Stepwise mutation of a minibinder against a bacterial GTPase

The target is a bacterial GTPase, or possibly one domain of it.

Target sequence: MTAKQAVHKLILVYAADSGKLSAFVDSARKLFKLKGCTLCSITHGLAGEKGEWRECREELGLPVDYLHRDELGSELRNVVGEQLPCVLAQTDSGTVLLLGPDVLERCRGSVDDFKGRLLTHAAMRDLELPG

Starting minibinder sequence: SERRAFLSRSPSLAEVRRMRRNLRRYRRRRAGRASARERRQIEVIERVLRAAERLREKGNAVPALTMADFLREQLPDSADEAIDLLMALGREPN

Here is the predicted structure of the unmutated complex.
């Protein structure tokens, strides 16, 4: 099989619930004591979204949605299972899990490392990213 | 350890191509003898190496650790065996 499926959107799913206290604490932090939120360390920094992440997102050329654990609908819950945090890819054939929590942990908060792993995992699944 | 050393590297395009040739030879040697478990391992490793070749042709690095991550995801019950096979394919000469 040589045909590749196009990815239309990435969905970043944070391990924490969307509760106002959680969101408030995360947005107010200068520290990176982000317990169980390795994905936050890639996307957010001192005073909000990291510049490196914004640049990465722009280079990828894909819409990016952000969800928390409690915001998953039943379809996405079936795809995700217990694998949080994660990155999902929406394709013509459905939504697939592209990066799981173990891979995100190994990024160590590096946006460049995240991008390399994203591209590699997409290629291994015969998924086409625009960038 | 040998595994740690392997996982710390990113195989070159030439190395990936050699590993793919070695996998084809391995598959032939095991034809008719391979268990369902082994056949699944070979299939997943083939997917990994095919993707790695495409990425290397485009100039992208493909860390061995990233290949191992994929093996762990796809082969939760036999990832160590699959990683060992992947390493063995890298050691075989042309």
């Amino acid at each position: 099989m040589t045909a590749k499926q196009a990815v239309h959107k990435l969905i970043l799913v944070y391990a924490a619930d969307s509760g106002k206290l959680s969101a408030f604490v995360d947005s107010a932090r200068k520290l990176f004591k982000l317990k169980g939120c390795t994905l936050c360390s890639i996307t957010h920094g001192l005073a909000g979204e990291k510049g490196e992440w914004r640049e990465c997102r722009e280079e990828l050329g894909l819409p990016v949605d952000y969800l928390h654990r409690d915001e998953l609908g039943s379809e996405l819950r079936n795809v995700v299972g217990e694998q949080l945090p994660c990155v999902l890819a929406q394709t013509d054939s459905g939504t697939v899990l592209l990066l799981g929590p173990d891979v995100l942990e190994r990024c160590r908060g590096s946006v460049d490392d995240f991008k390399g792993r994203l591209l590699t995992h997409a290629a291994m699944r015969d998924l086409e990213l625009p960038g | 350890s040998e595994r740690r050393a392997f996982l710390s590297r990113s195989p070159s395009l030439a190395e990936v191509r050699r590993m793919r040739r070695n996998l084809r030879r391995y598959r032939r040697r095991r034809a008719g003898r391979a268990s369902a478990r082994e056949r699944r391992q070979i299939e997943v490793i083939e997917r990994v190496l095919r993707a790695a070749e495409r990425l290397r042709e485009k100039g992208n690095a493909v860390p061995a650790l990233t290949m191992a991550d994929f093996l762990r995801e796809q082969l939760p019950d036999s990832a160590d065996e699959a990683i060992d096979l992947l390493m063995a394919l890298g050691r075989e000469p042309n």

All structures and outcomes described here are a model's predictions, plausible but untested by experiment.

The first variant carries Lys58→Val in helix 3 of the binder and ranks worse than the starting sequence, which remains the working design. Neither protein is placed reliably on the target, so contacts cannot explain the difference.

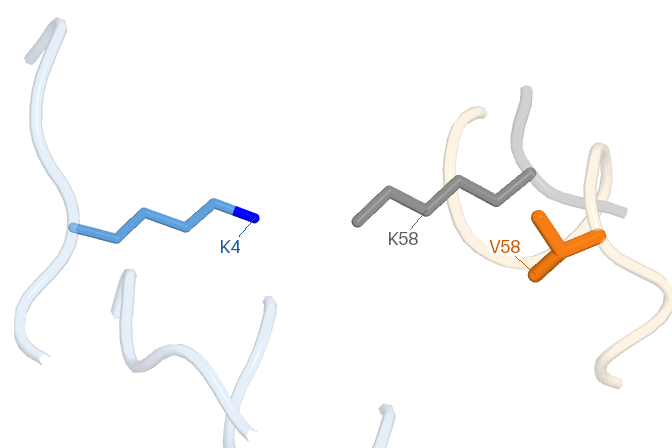
Lys58→Val near target Lys4, with the old side chain in gray, the new one in orange and the target residue in blue. Throughout, dashed lines are the polar contacts of just the one model drawn; the text follows the consensus of the predictions, so the two can differ.

Arg54→Gly, one turn earlier in the same helix, leaves the ranking about where it was and is not kept. The glycine makes no consistent contact with the target, and the uncertain placement of the working design leaves the arginine's role unknown.

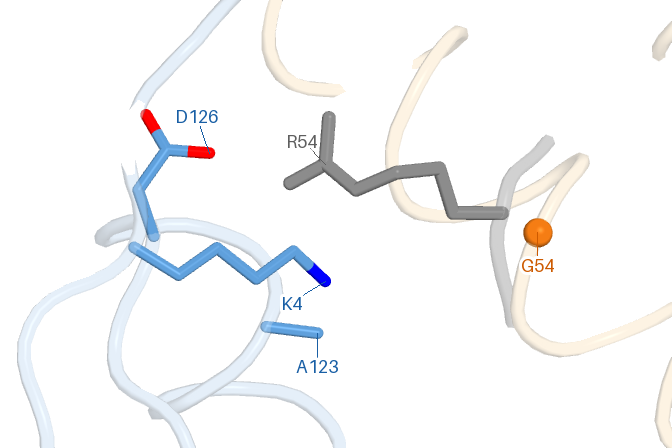
Arg54→Gly with target Lys4, Ala123 and Asp126.

Glu73→Gln, in helix 4, is predicted to improve binding and enters the working design. The binder now adopts a defined position, with Gln73 hydrogen bonding to the backbone of target Leu98 and Gly100, where a strand runs into a loop. Glutamine has nearly the shape of glutamate, but its neutral amide can donate hydrogen bonds as well as accept them. This probably suits exposed backbone, whose carbonyl oxygens a carboxylate cannot satisfy.

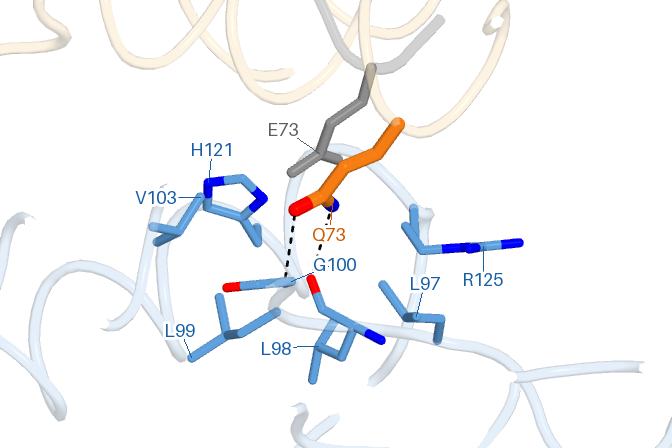
Glu73→Gln beside target Leu97 to Gly100, Val103, His121 and Arg125.

With Thr66→Gln, also in helix 4, the modelled interaction gets weaker, and threonine stays. Thr66 only grazes target Arg117, Thr120, His121 and Met124, whereas the glutamine rests against Arg117 and Thr120 and hydrogen bonds to the latter. Binder Asp69 gains a salt bridge to target Arg117, but binder Leu65 loses its contact with target Arg106. That loss, or the cost of ordering a flexible side chain, may outweigh the gains.

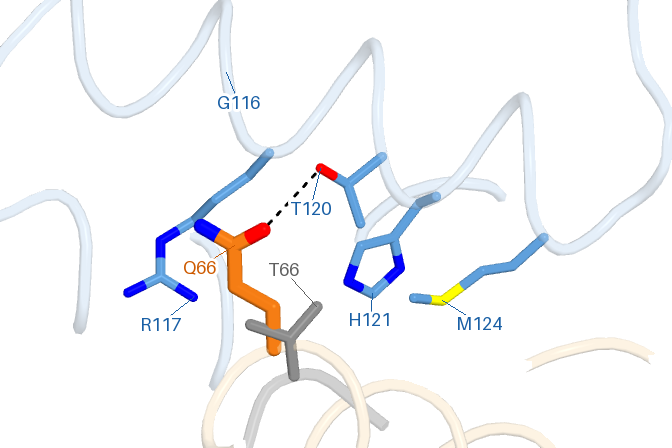
Thr66→Gln with target Gly116, Arg117, Thr120, His121 and Met124.

The Arg50→Lys variant is far less likely to bind, by the model, and is discarded. In the working design, Arg50 reaches from helix 3 to form a salt bridge with Asp126 in a target loop. With lysine, the binder has no dependable placement. Because the charge is preserved, the result suggests a need for arginine's longer reach or its flat guanidinium group, which can engage both oxygens of a carboxylate.

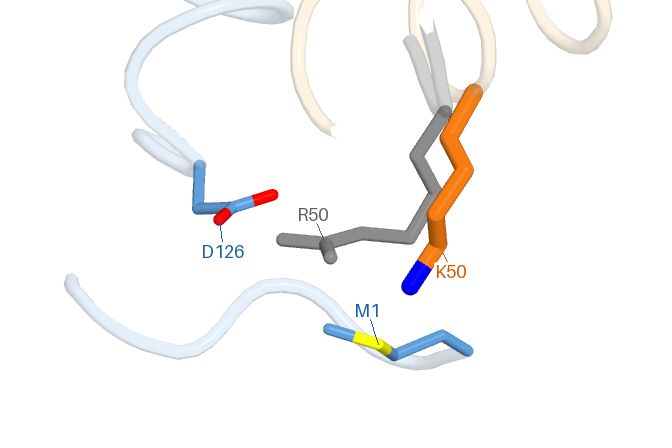
Arg50→Lys with target Met1 and Asp126.

The combination Arg54→Val/Arg72→Glu/Gln73→Gly ranks far worse, and none of it is carried forward. Before mutation, binder Arg54 and Arg72 lie near like charges, target Lys4 and Arg106 respectively. The variant removes these possible repulsions, but also the salt bridge from Arg54 to target Asp126 and the Gln73 amide that bonds to the target backbone. No reliable complex emerges. Glycine may additionally loosen helix 4, although the effects of the three mutations cannot be separated.

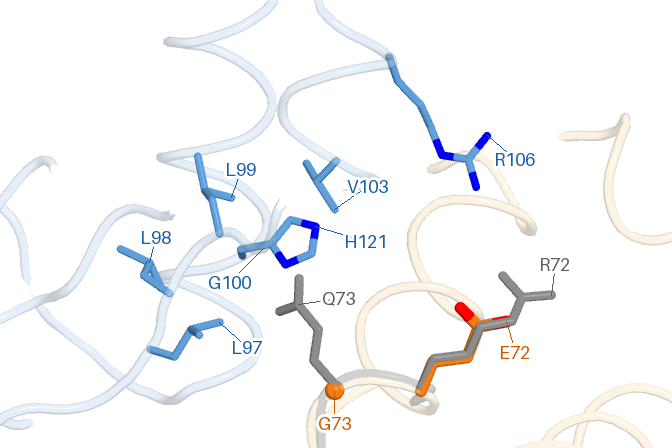
Gln73→Gly and Arg72→Glu, laid onto the earlier design's pose, with target Leu97 to Gly100, Val103, Arg106 and His121.

Leu65→Ala underperforms in silico and is set aside. Leu65, in helix 4, lies against target Arg106, and the model cannot settle on a binding position for the alanine variant. The aliphatic stem of an arginine offers a surface for nonpolar packing, which a lone methyl group is probably too short to reach.

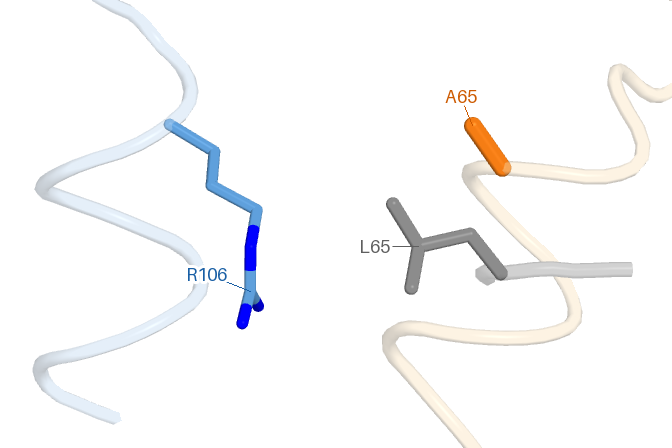
Leu65→Ala beside target Arg106.

Leu65→Val is predicted to impair binding, so the working design keeps its leucine. The complex again becomes uncertain. Valine is hydrophobic, but it is shorter than leucine and branches next to the backbone, which is less favorable in a helix. Nonpolar character alone thus seems insufficient to replace leucine against target Arg106.

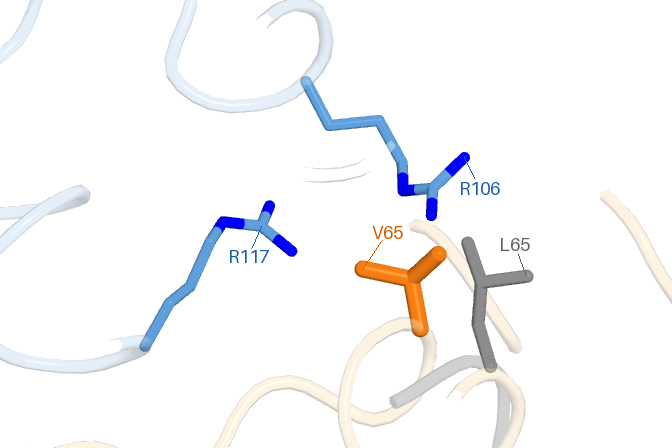
Leu65→Val with target Arg106 and Arg117.

For Ala51→Leu/Arg54→Ala/Phe70→Tyr, the modelled interaction is much weaker, and the variant is dropped. In the working design, Ala51 sits against target Ala123 and Met124, Arg54 pairs with target Asp126, and Phe70 nestles against target His121, Met124 and Arg125. The variant cannot be positioned with confidence. Leucine could crowd a close approach between helices, alanine forfeits the salt bridge, and the tyrosine hydroxyl could lack room or a partner, but no single cause is isolated.

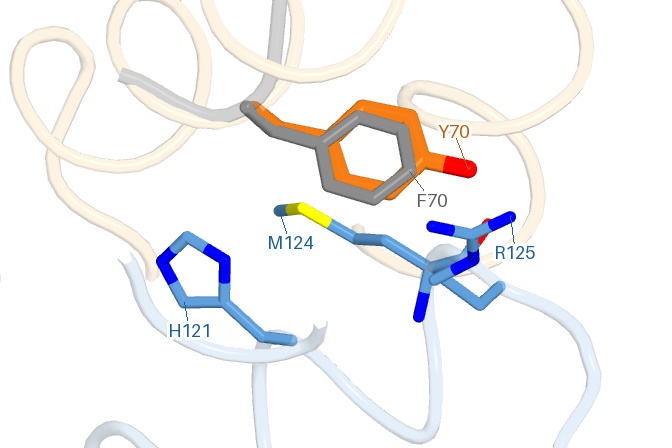
Phe70→Tyr, superimposed on the earlier design's pose, with target His121, Met124 and Arg125.

Asp69→Glu, in helix 4, ranks far below the working design and is not adopted. Asp69 fits against target Val103 and Arg106 and forms a salt bridge with that arginine, whereas the glutamate variant lacks a well-defined binding mode. The extra methylene group presumably carries the carboxylate beyond its favored position, upsetting a fit that depends on length as well as charge.

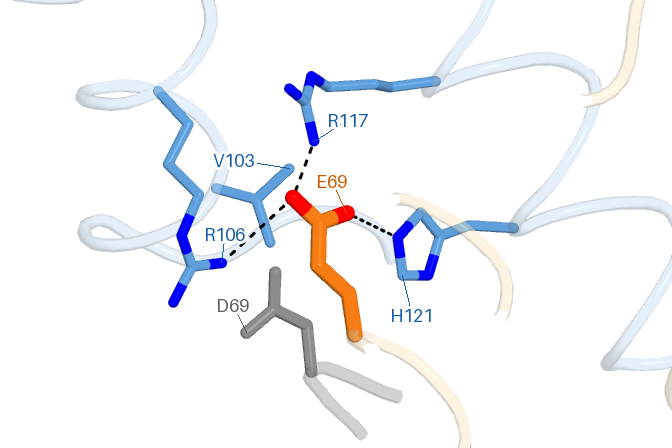
Asp69→Glu among target Val103, Arg106, Arg117 and His121.

Thr66→His outperforms the working design in silico by a wide margin and is kept alongside Gln73. Where threonine only brushes the target helix, histidine packs against its Gly116, Arg117 and Thr120 and hydrogen bonds to the latter two. Binder Leu55 now meets target Leu119 and Thr120, and binder Asn60 also reaches Leu119, although binder Phe70 loses contact with target His121. Glutamine at position 66 also bonds to target Thr120 yet ranks worse, so the likelier advantage is the flat ring, which can cover the surface left open by target Gly116.

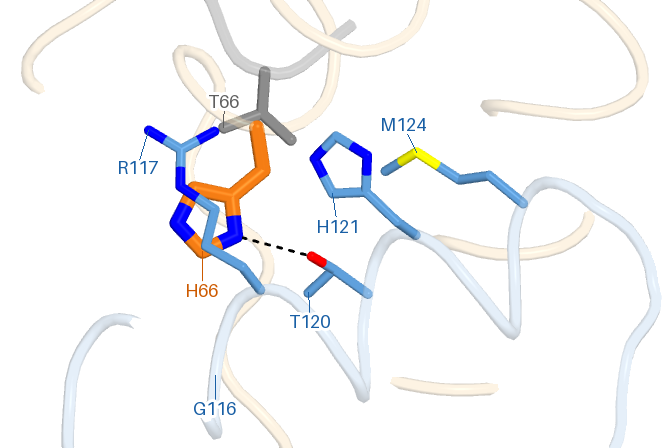
Thr66→His with target Gly116, Arg117, Thr120, His121 and Met124.

Gln73→Thr makes the design far less likely to bind, by the model, and glutamine is retained. The hydrogen bonds to the backbone of target Leu98 and Gly100 give way to glancing contacts with target Val103, His121 and Arg125. Elsewhere, binder His66 trades its hydrogen bond to target Thr120 for one to Asp113, and binder Phe70 regains target His121, while binder Asn60 and Asp69 part from target Leu119 and Val103, respectively. Threonine is polar but appears too short to span the gap to the target backbone.

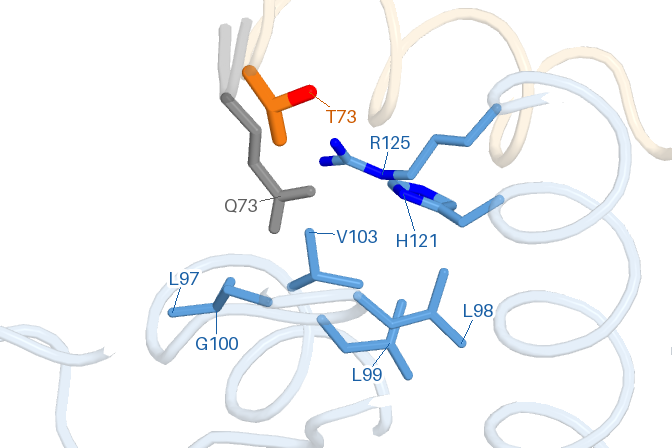
Gln73→Thr beside target Leu97 to Gly100, Val103, His121 and Arg125.

His66→Asp is predicted to impair binding severely and is rejected. The aspartate forms salt bridges with target Arg106 and Arg117, lies against Arg117 and His121, and hydrogen bonds to His121, while binder Gln73 gains a hydrogen bond to target Arg125. However, the ring's contacts with target Gly116 and Thr120 disappear, as does the packing of binder Asn60, Met67 and Asp69 against target Leu119, Met124 and Arg106, respectively. The new charge pairs, which must compete with water, apparently cannot make up for a poorer fit of the surfaces.

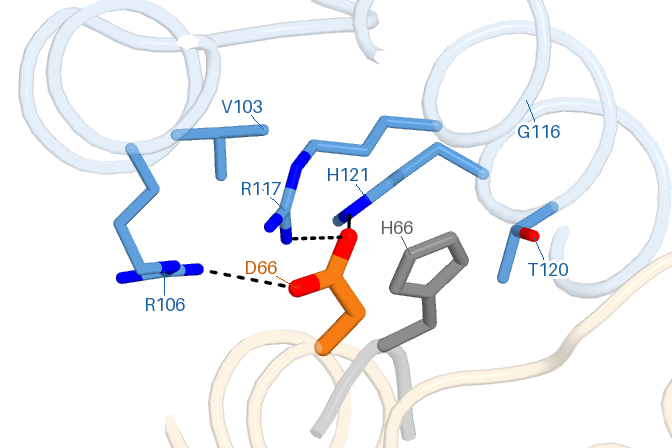
His66→Asp with target Val103, Arg106, Gly116, Arg117, Thr120 and His121.

The combination Ala51→Gly/Arg54→Glu/Glu81→Pro ranks better, and all three mutations join the working design. Binder Arg54 bonds to target Asp126 and the backbone of Ala123 but sits near the positive charge of target Lys4; Glu54 gives up those bonds and forms a salt bridge with that lysine. Binder Gly51 only skims target Ala123 and Met124, where alanine packs, and position 81 in helix 5 has no persistent target contact before or after. Binder His66 leaves target Thr120 and bonds to Asp113, binder Phe70 recovers target His121, and binder Asn60 loses target Leu119. Turning a repulsion into an attraction is a plausible source of the gain, but none of these mutations is tested alone.

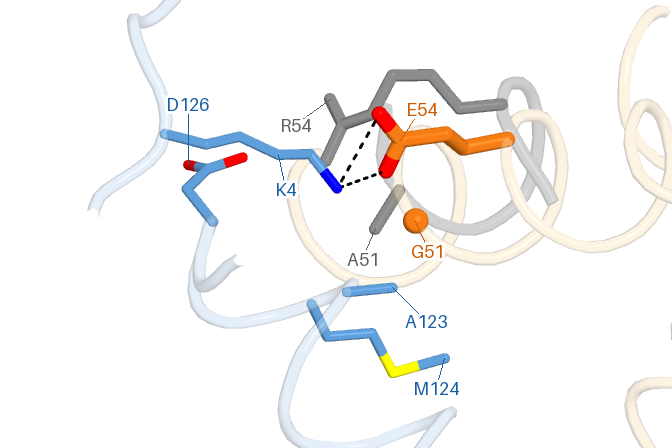
Arg54→Glu and Ala51→Gly with target Lys4, Ala123, Met124 and Asp126.

With His66→Phe, predicted binding is essentially unchanged, and histidine stays. Phenylalanine cannot form the hydrogen bond to target Asp113, but it preserves the packing against Gly116 and Arg117 and extends it to Asp113 and Thr120. Binder Leu55 meanwhile loses contact with target Leu119. The similar ranking of the two rings supports the idea that a flat shape matters more here than a particular hydrogen bond.

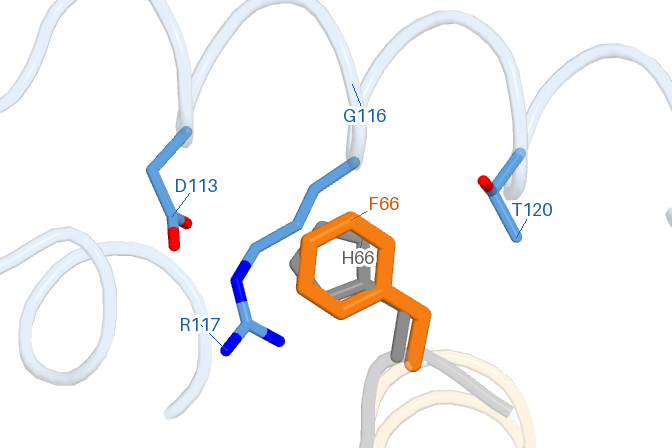
His66→Phe with target Asp113, Gly116, Arg117 and Thr120.

Gln73→Glu, which restores the starting residue, weakens the modelled interaction and is not kept. The side chain leaves the backbone of target Leu98 and Gly100 for a hydrogen bond to target His121 and a salt bridge with Arg125. Binder Lys58 exchanges its proximity to target Lys4 for a salt bridge with Glu128, and binder His66 again rests on target Thr120. That these seemingly favorable changes do not compensate points once more to the value of the amide's bonds to the backbone.

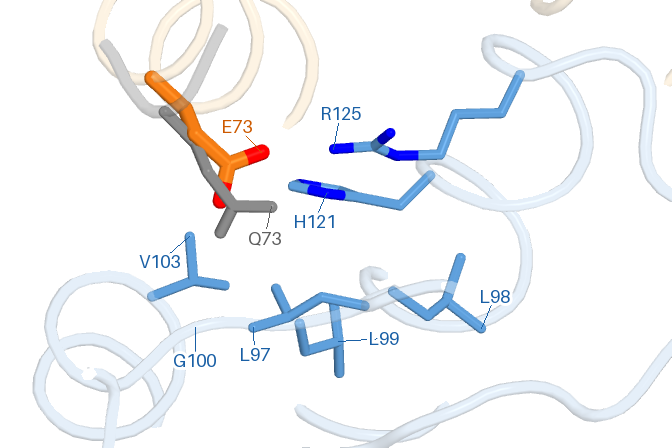
Gln73→Glu beside target Leu97 to Gly100, Val103, His121 and Arg125.

The best design overall carries Ala51→Gly/Arg54→Glu/Thr66→His/Glu73→Gln/Glu81→Pro. It ranks far better than the starting sequence, and its interface is predicted with confidence.

Final minibinder sequence: SERRAFLSRSPSLAEVRRMRRNLRRYRRRRAGRASARERRQIEVIERVLRGAEELREKGNAVPALHMADFLRQQLPDSADPAIDLLMALGREPN

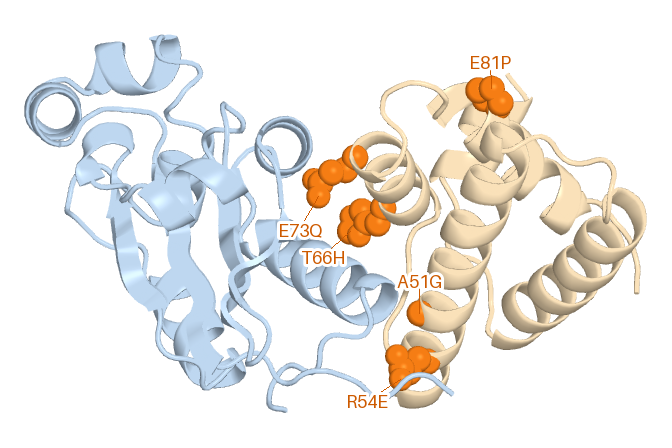
The final complex, with the target in pale blue, the binder in pale orange and the side chains that differ from the start as orange spheres.

The predictions favor a binder whose helices 3 and 4 cover the target's helical surface from Asp113 to Arg125 and make well-matched polar contacts around it. The clearest preferences lie in helix 4: glutamine at 73, to bond with the backbone of target Leu98 and Gly100, and a flat ring at 66, either histidine or phenylalanine, over target Gly116 and Arg117. The model also favors a short acidic side chain at binder position 69, paired with target Arg106 and Arg117, arginine at 50 opposite target Asp126, and leucine at 65.

Nonpolar packing comes from binder Val48 on target Met124, binder Leu55 on target Leu119, Thr120 and Ala123, and binder Phe70 on target His121, Met124 and Arg125, although none of these is varied alone. Glutamate at binder position 54 complements target Lys4, with support only from a combined variant. The predictions disfavor threonine or glutamate at 73, and threonine, glutamine or aspartate at 66, even where new salt bridges appear. They also argue against the seemingly conservative choices of lysine at 50, glutamate at 69 and smaller nonpolar residues at 65, where side-chain length and shape appear to matter beyond chemical class.